# Shaping a minibinder for a scarab odorant binding protein

An arginine, long and positively charged, stands out among the serine, threonine and valine residues of a helix in odorant binding protein 25 from Scarabaeidae. This protein is the target for a 70-residue minibinder.

Target sequence: MEKIILLMCILSLEDVQAFSSDNQNQAITKCIQKTGVDESIVTRMGVTLDIPDNSVVKKFLACLNKKLGFQNEEGDMLFDNLRGNLVGMSSEEVNSTVSTCKQVKGTNSIENSYLVTKCIFRKIKSIIKLKKRK

Starting binder: MSSEEYAELYINEEGFRLLMQRLKSGPPEEAKELVRDFREFLEDMKEAGYRIPKSQEEEFRKLAAEIEEQ

Co-folded model of the target and the binder:
């Protein structure tokens, strides 16, 4: 049985152990404290997969992506690490997502985090719609 | 469904806890919006073949019913 990790709070995955979940939980809590982002906005982003164009949200995402290893100190997005956390998607879907979102780049670390995360969320929404049966 | 089984959707536990706490203690108008949004999310995932654990689903269902009765 395949597991899809979905964000209440960002892409991550592991069908393994609570240690991964604890690490993600701590990162979310620390980044909320550091940036002052409203918890309700964080919750809504995880539910809707819509990322508002809001400077505090962008700072939260950059903090989170760095703590989770999806962004380095120079502000580059680390797609090899992101790829490993798109669990539940086919190799073709993962490749399509990475190929598309690699092309998105902001002017700084915070914009990189925002634009790439937003791109990935849009791809996930699109993939979910294609998998729906009607 | 054509399949008898759903893949289990793993939701981050702290994210789920924050959502439930916001539903219980947050402003009523926001709580109603979150119920609508999360229900829609769960329906989308179910149509794609994924379900969250039944205990989380039941916890949300009970709380959503209370909020919608306000």

Every complex described here is a model, and every binding outcome is a prediction drawn from such models rather than a measurement. Each trial makes one substitution in the incumbent, the best binder so far.

## The binder's helices

The starting binder has no reliable placement, so its G15, in the first helix, has no assignable contacts. Is G15->M bad news for binding? No, the prediction is good news, and the variant becomes the incumbent. M15 rests against target I28. Methionine probably supplies a hydrophobic anchor, and it also suits a helix better than glycine does.

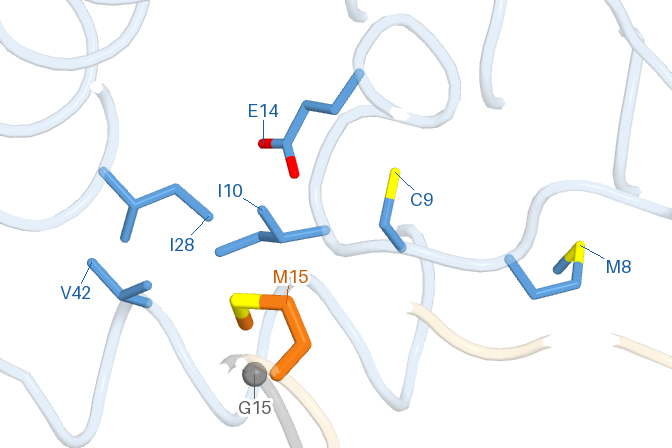
G15->M, with the old residue in gray, the new one in orange and target residues, including I28 and V42, in blue. The close-ups each come from a single predicted structure, whose polar contacts are dashed; the text goes by what most predictions agree on, which may be fewer bonds.

Binder L34, in the second helix, lies against target R44. How does L34->E alter the interaction? Predicted binding is about the same, so leucine stays. Glutamate only grazes target S40. Binder L18 gains target T43, while contacts with target S40, V47 and T48 disappear elsewhere; the contacts alone do not explain the even result.

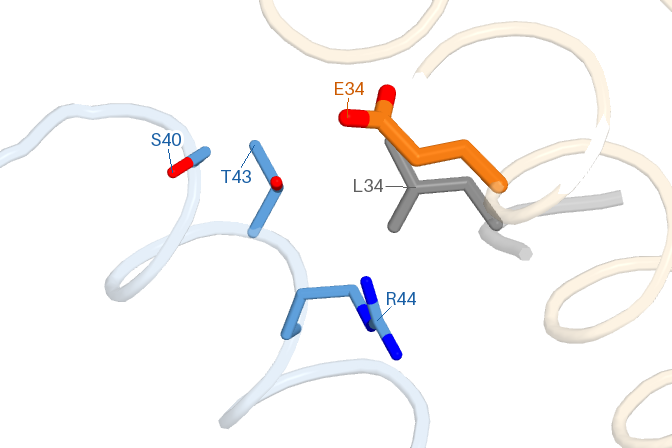
L34->E beside target S40, T43 and R44.

Further along that helix, binder E47 forms a salt bridge with target K132. Does E47->D leave binding intact? Yes, essentially untouched in the model, and E47 is kept. The shorter aspartate still touches K132 but loses the bridge, perhaps offset by a new backbone hydrogen bond with target R133.

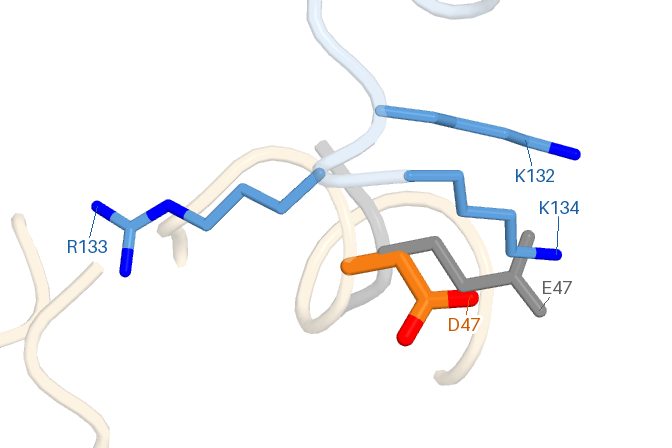
E47->D near target K132, R133 and K134.

Binder R22, in the first helix, leans on target S40. Does R22->D lose or gain affinity relative to the incumbent? Neither is predicted, and the incumbent stands. Aspartate keeps the S40 contact and hydrogen bonds to target T43, but repulsion from nearby target E39 may cancel the benefit.

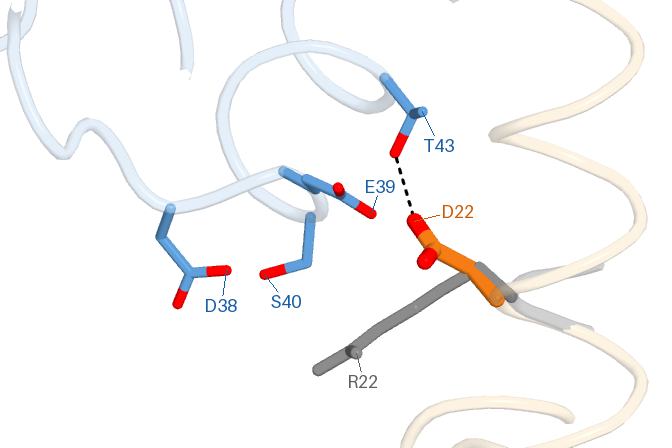
R22->D with target E39, S40 and T43.

Starting again from that arginine against target S40, does R22->Q gain or lose affinity? It gains predicted affinity and is carried forward. Glutamine touches target S40 and T43, hydrogen bonding to T43 and the backbone of target E39. A neutral amide plausibly provides polar contacts without aspartate's charge penalty.

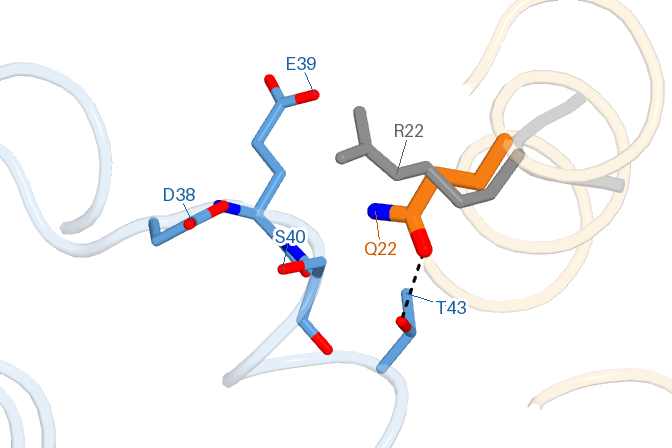
R22->Q with target E39, S40 and T43.

Binder L34 now only brushes target T43 and R44. Is L34->F worth making? Probably not here; binding is predicted to fall, and leucine remains. The ring reaches target S40 and R44, but binder D37 loses its contact with target T48. The extra bulk may disturb how this helix sits.

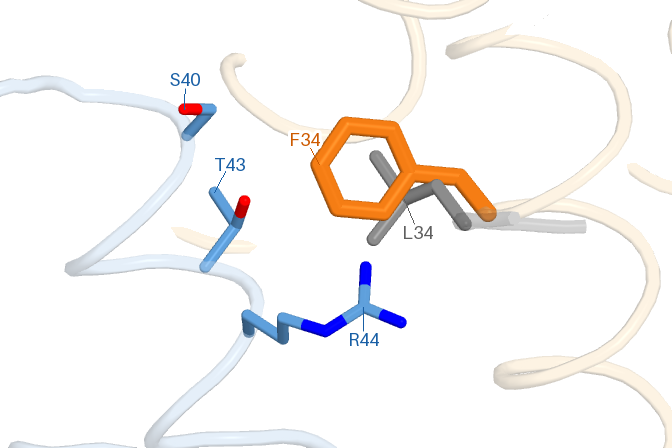
L34->F beside target S40, T43 and R44.

Binder E14, in the first helix, touches target N25 and I28, with a backbone hydrogen bond to N25 and another hydrogen bond to target T29. Is E14->N bad news? Yes, modelled binding weakens, so E14 stays. Asparagine retains only packing against N25, and is probably too short to reach T29.

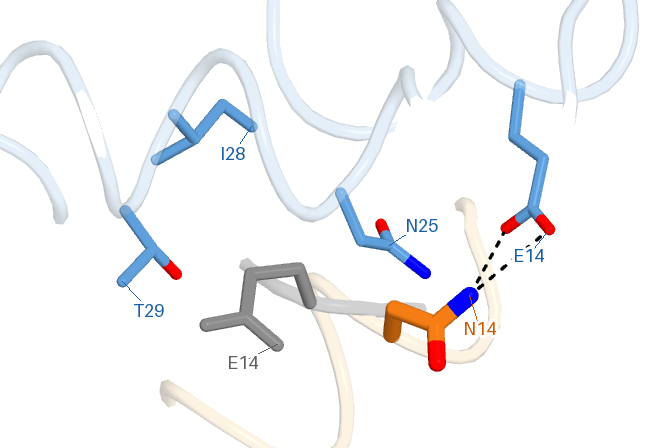
Binder E14->N near target N25, I28 and T29.

Binder D37, in the second helix, makes a salt bridge with target R44 and touches target T48. What does D37->G do to the interaction? It greatly diminishes predicted binding and is rejected. The binder can no longer be placed reliably. Glycine removes the charge pair and may also loosen the helix; this trial cannot separate the two effects.

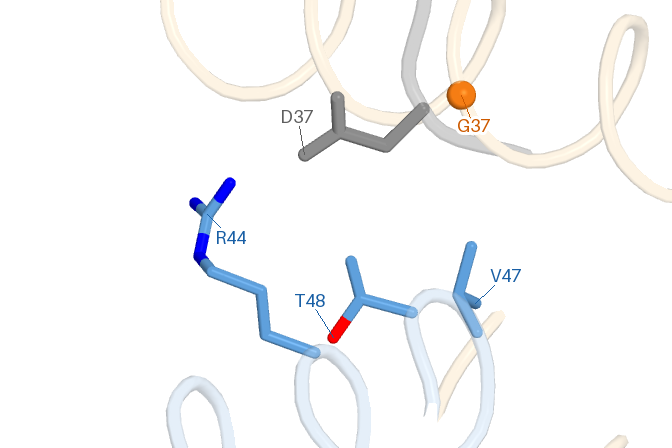
D37->G with target R44, V47 and T48.

## The strand, the loops and the polar rim

Y10, on the binder's strand, shares a backbone hydrogen bond with target I4. Does Y10->I leave binding intact? Yes, computed binding hardly moves, and tyrosine is retained. Isoleucine lies against target I5 instead, while binder E5 and E47 gain backbone hydrogen bonds with target R133. These may compensate for the lost pairing.

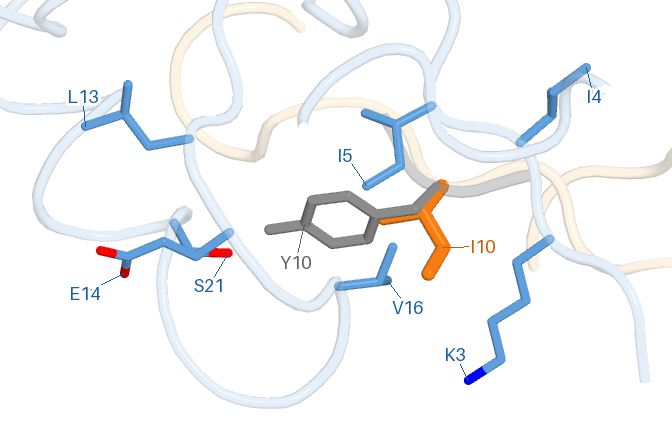
Y10->I beside target K3, I4 and I5.

Binder E47 still pairs with target K132. Does E47->A lose or gain affinity against the incumbent? Neither, by prediction, so it is not adopted. Alanine touches K132 without a salt bridge, suggesting that this charge pair contributes little.

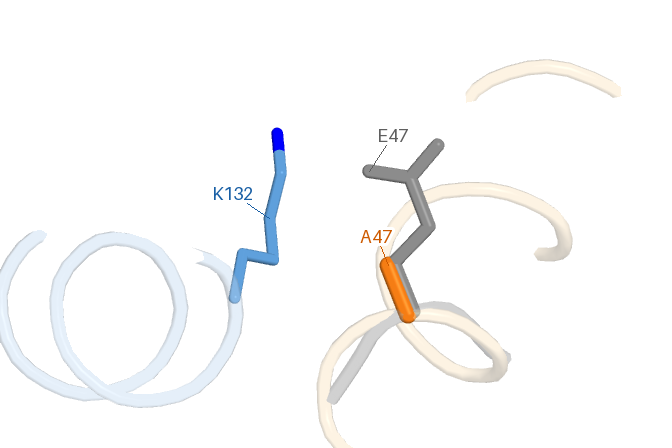
E47->A next to target K132.

Binder Q22 touches target S40 and hydrogen bonds to target T43 and the E39 backbone. Does Q22->H gain or lose affinity? It loses predicted affinity, and glutamine stays. Histidine keeps only the S40 contact, and binder M15 parts from T43. The rigid ring probably cannot position its polar atoms as the flexible amide does.

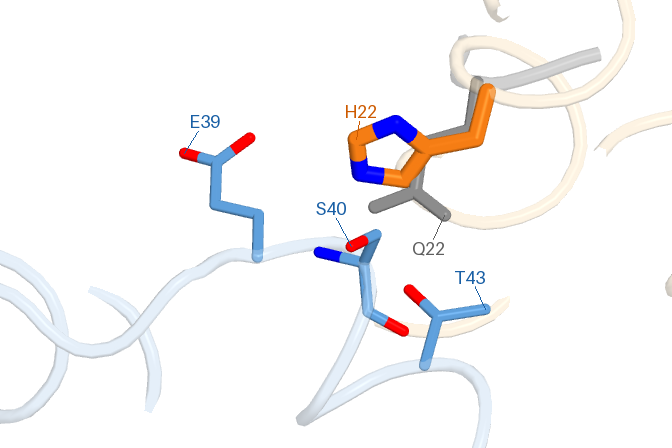
Q22->H with target E39, S40 and T43.

Binder Y50 sits in a loop against target I4. Is Y50->F worthwhile? Not for binding; no change is expected, and tyrosine remains. Phenylalanine meets target I5 instead, and binder M15 loses target T43. The hydroxyl appears dispensable in this incumbent.

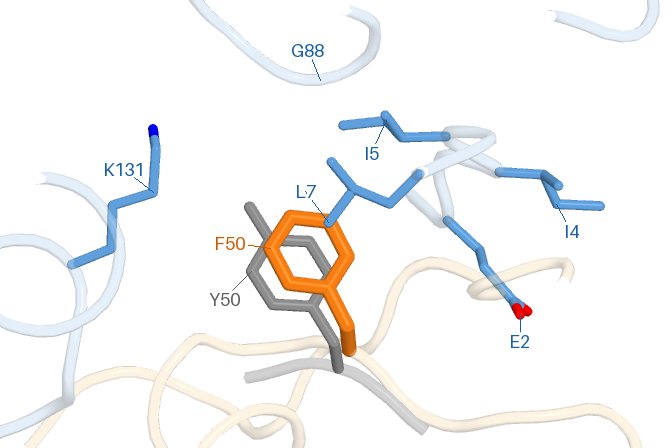
Y50->F among target I4, I5, G88 and K131.

Binder N12, in the loop before the first helix, touches target C9 and hydrogen bonds to target Q24 and N25. Is N12->G bad news? Yes, according to the prediction, so N12 is kept. Glycine makes a backbone hydrogen bond to target S12, and packing appears elsewhere on target I4 and L6. That apparently fails to repay the hydrogen bonds lost both here and at binder Q22.

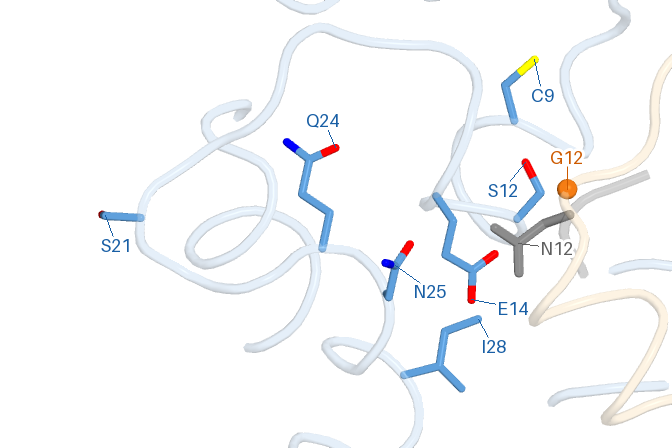
N12->G near target C9, S12, Q24 and N25.

How does E47->W, which replaces the binder glutamate bridged to target K132, alter the interaction? The modelled interaction is diminished, and the incumbent holds. Tryptophan still touches K132. Since aspartate and alanine give up the bridge harmlessly, the large ring is the likelier problem, though the contacts do not show why.

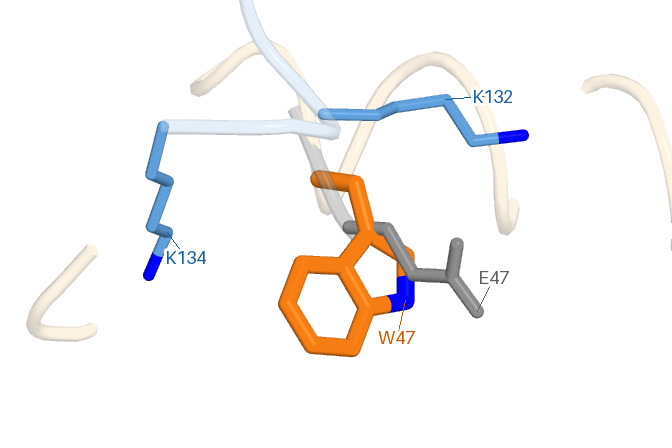
E47->W beside target K132 and K134.

## The hydrophobic center

Binder F41, in the second helix, presses on target L6 and V47. Does F41->L leave binding intact? Yes, and it improves predicted binding, so L41 joins the incumbent. Leucine keeps only V47, but binder L9, L34 and A48 gain target I5, R44 and I128, respectively. Binder M15 loses target T43, and binder M45 loses I128. The smaller side chain may let the surfaces settle together more comfortably.

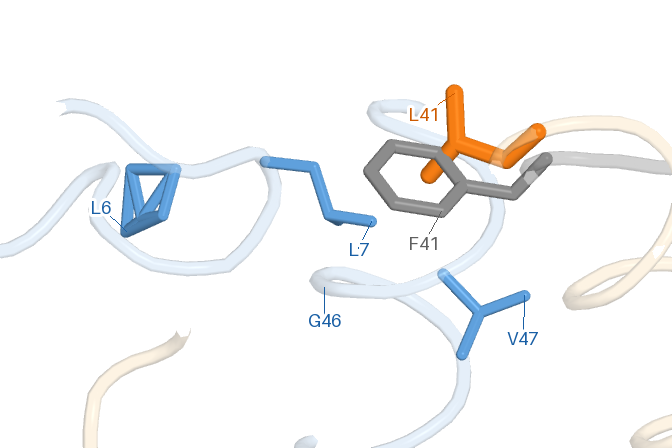
F41->L with target L6, L7, G46 and V47.

## The strand and its adjoining loop

Binder Y10 now merely skims the target, mainly from K3 to L6. Does Y10->R lose or gain affinity relative to the incumbent? It gains computed affinity and is carried forward. Arginine lies against target I4, while binder L34 loses target R44. The long, flexible side chain may fit along the target strand better than the ring.

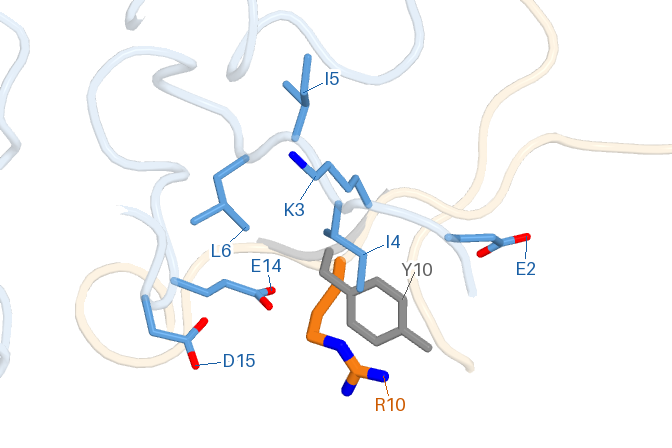
Y10->R near target K3, I4, I5 and L6.

In this incumbent, binder N12 has only glancing contacts with target L6, L11, L13 and I28. Does N12->P gain or lose affinity? A loss is predicted, so asparagine stays. Proline makes equally faint contacts, with target I5, C9, Q24 and N25. Like glycine, it lacks a hydrogen-bonding side chain and changes the loop's flexibility, either of which could matter.

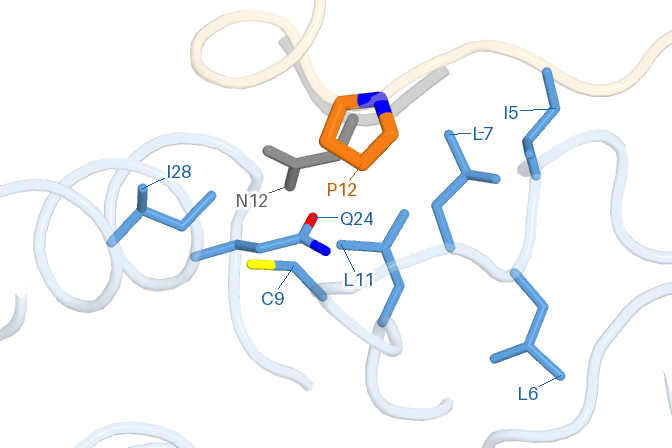
N12->P among target I5, C9, Q24 and I28.

With binder R10 resting on target I4, is R10->L worth trying? Probably not; binding is expected to fall, and arginine remains. Leucine scarcely reaches target C9 and I10, the binder shifts, and its Q22 loses the hydrogen bond to target T43. Together with the isoleucine trial, this suggests that hydrophobicity alone earns nothing here.

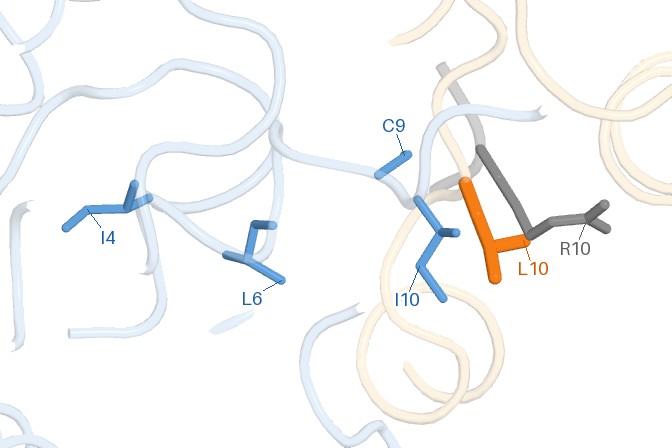
R10->L with target I4, L6, C9 and I10.

## The surface around the target's arginine

Binder L34 now sits against target V47. Is L34->F bad news in this setting? No, it is good news for predicted binding, and the substitution is kept. The ring covers target S40, T43 and R44, although binder Q22 loses its hydrogen bond to T43. The same substitution lowers predicted binding before L41 and R10 are present. They may reposition the helix to accommodate the ring, but neither can be credited alone.

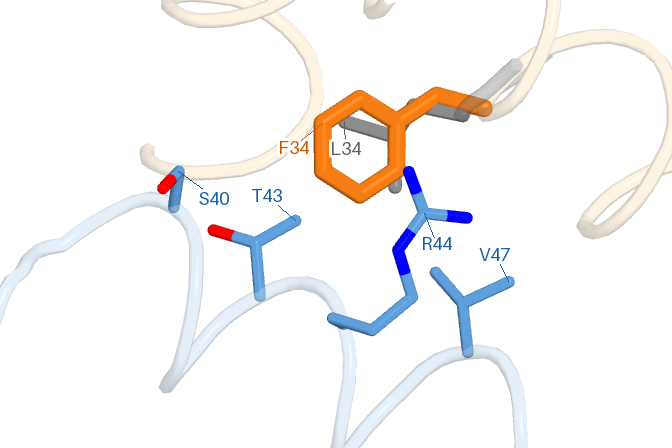
L34->F beside target S40, T43, R44 and V47.

## The whole interface

The best design combines G15->M, R22->Q, F41->L, Y10->R and L34->F. Its predicted binding is far better than the starting binder's, and its interface is modelled with confidence.

Final binder: MSSEEYAELRINEEMFRLLMQQLKSGPPEEAKEFVRDFRELLEDMKEAGYRIPKSQEEEFRKLAAEIEEQ

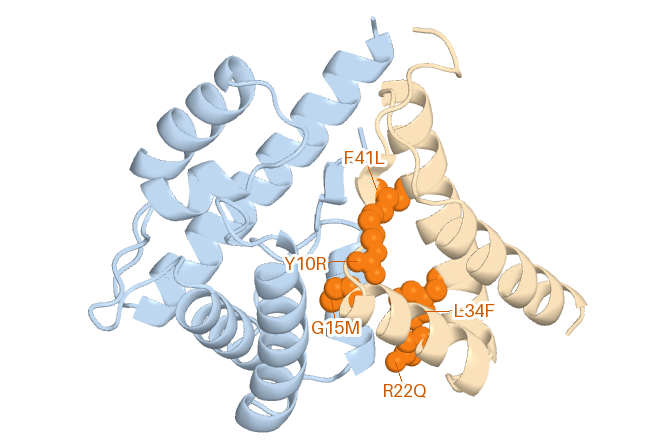
The final complex, with the target pale blue, the binder pale orange and side chains that differ from the start as orange spheres.

The predictions favor a hydrophobic center: binder M15 against target I28 and V42, and binder L19, F38 and L41 around target V47. Leucine is preferred to phenylalanine at binder position 41, whereas a ring at 34 helps only in the later setting.

Around that center, they favor an acid at binder position 37 facing target R44, which binder E33 also engages. They also favor binder E14 reaching target T29, binder N12 bonding to target Q24 and N25, a neutral amide at binder 22 beside target S40 and T43, and arginine at binder 10. Binder D44 and E47 pair with target K132, though E47's charge appears optional.

In the binder, the models argue most strongly against glycine at 37, and also against glycine at 15, glycine or proline at 12, asparagine at 14, histidine at 22, leucine in place of R10 and tryptophan at 47.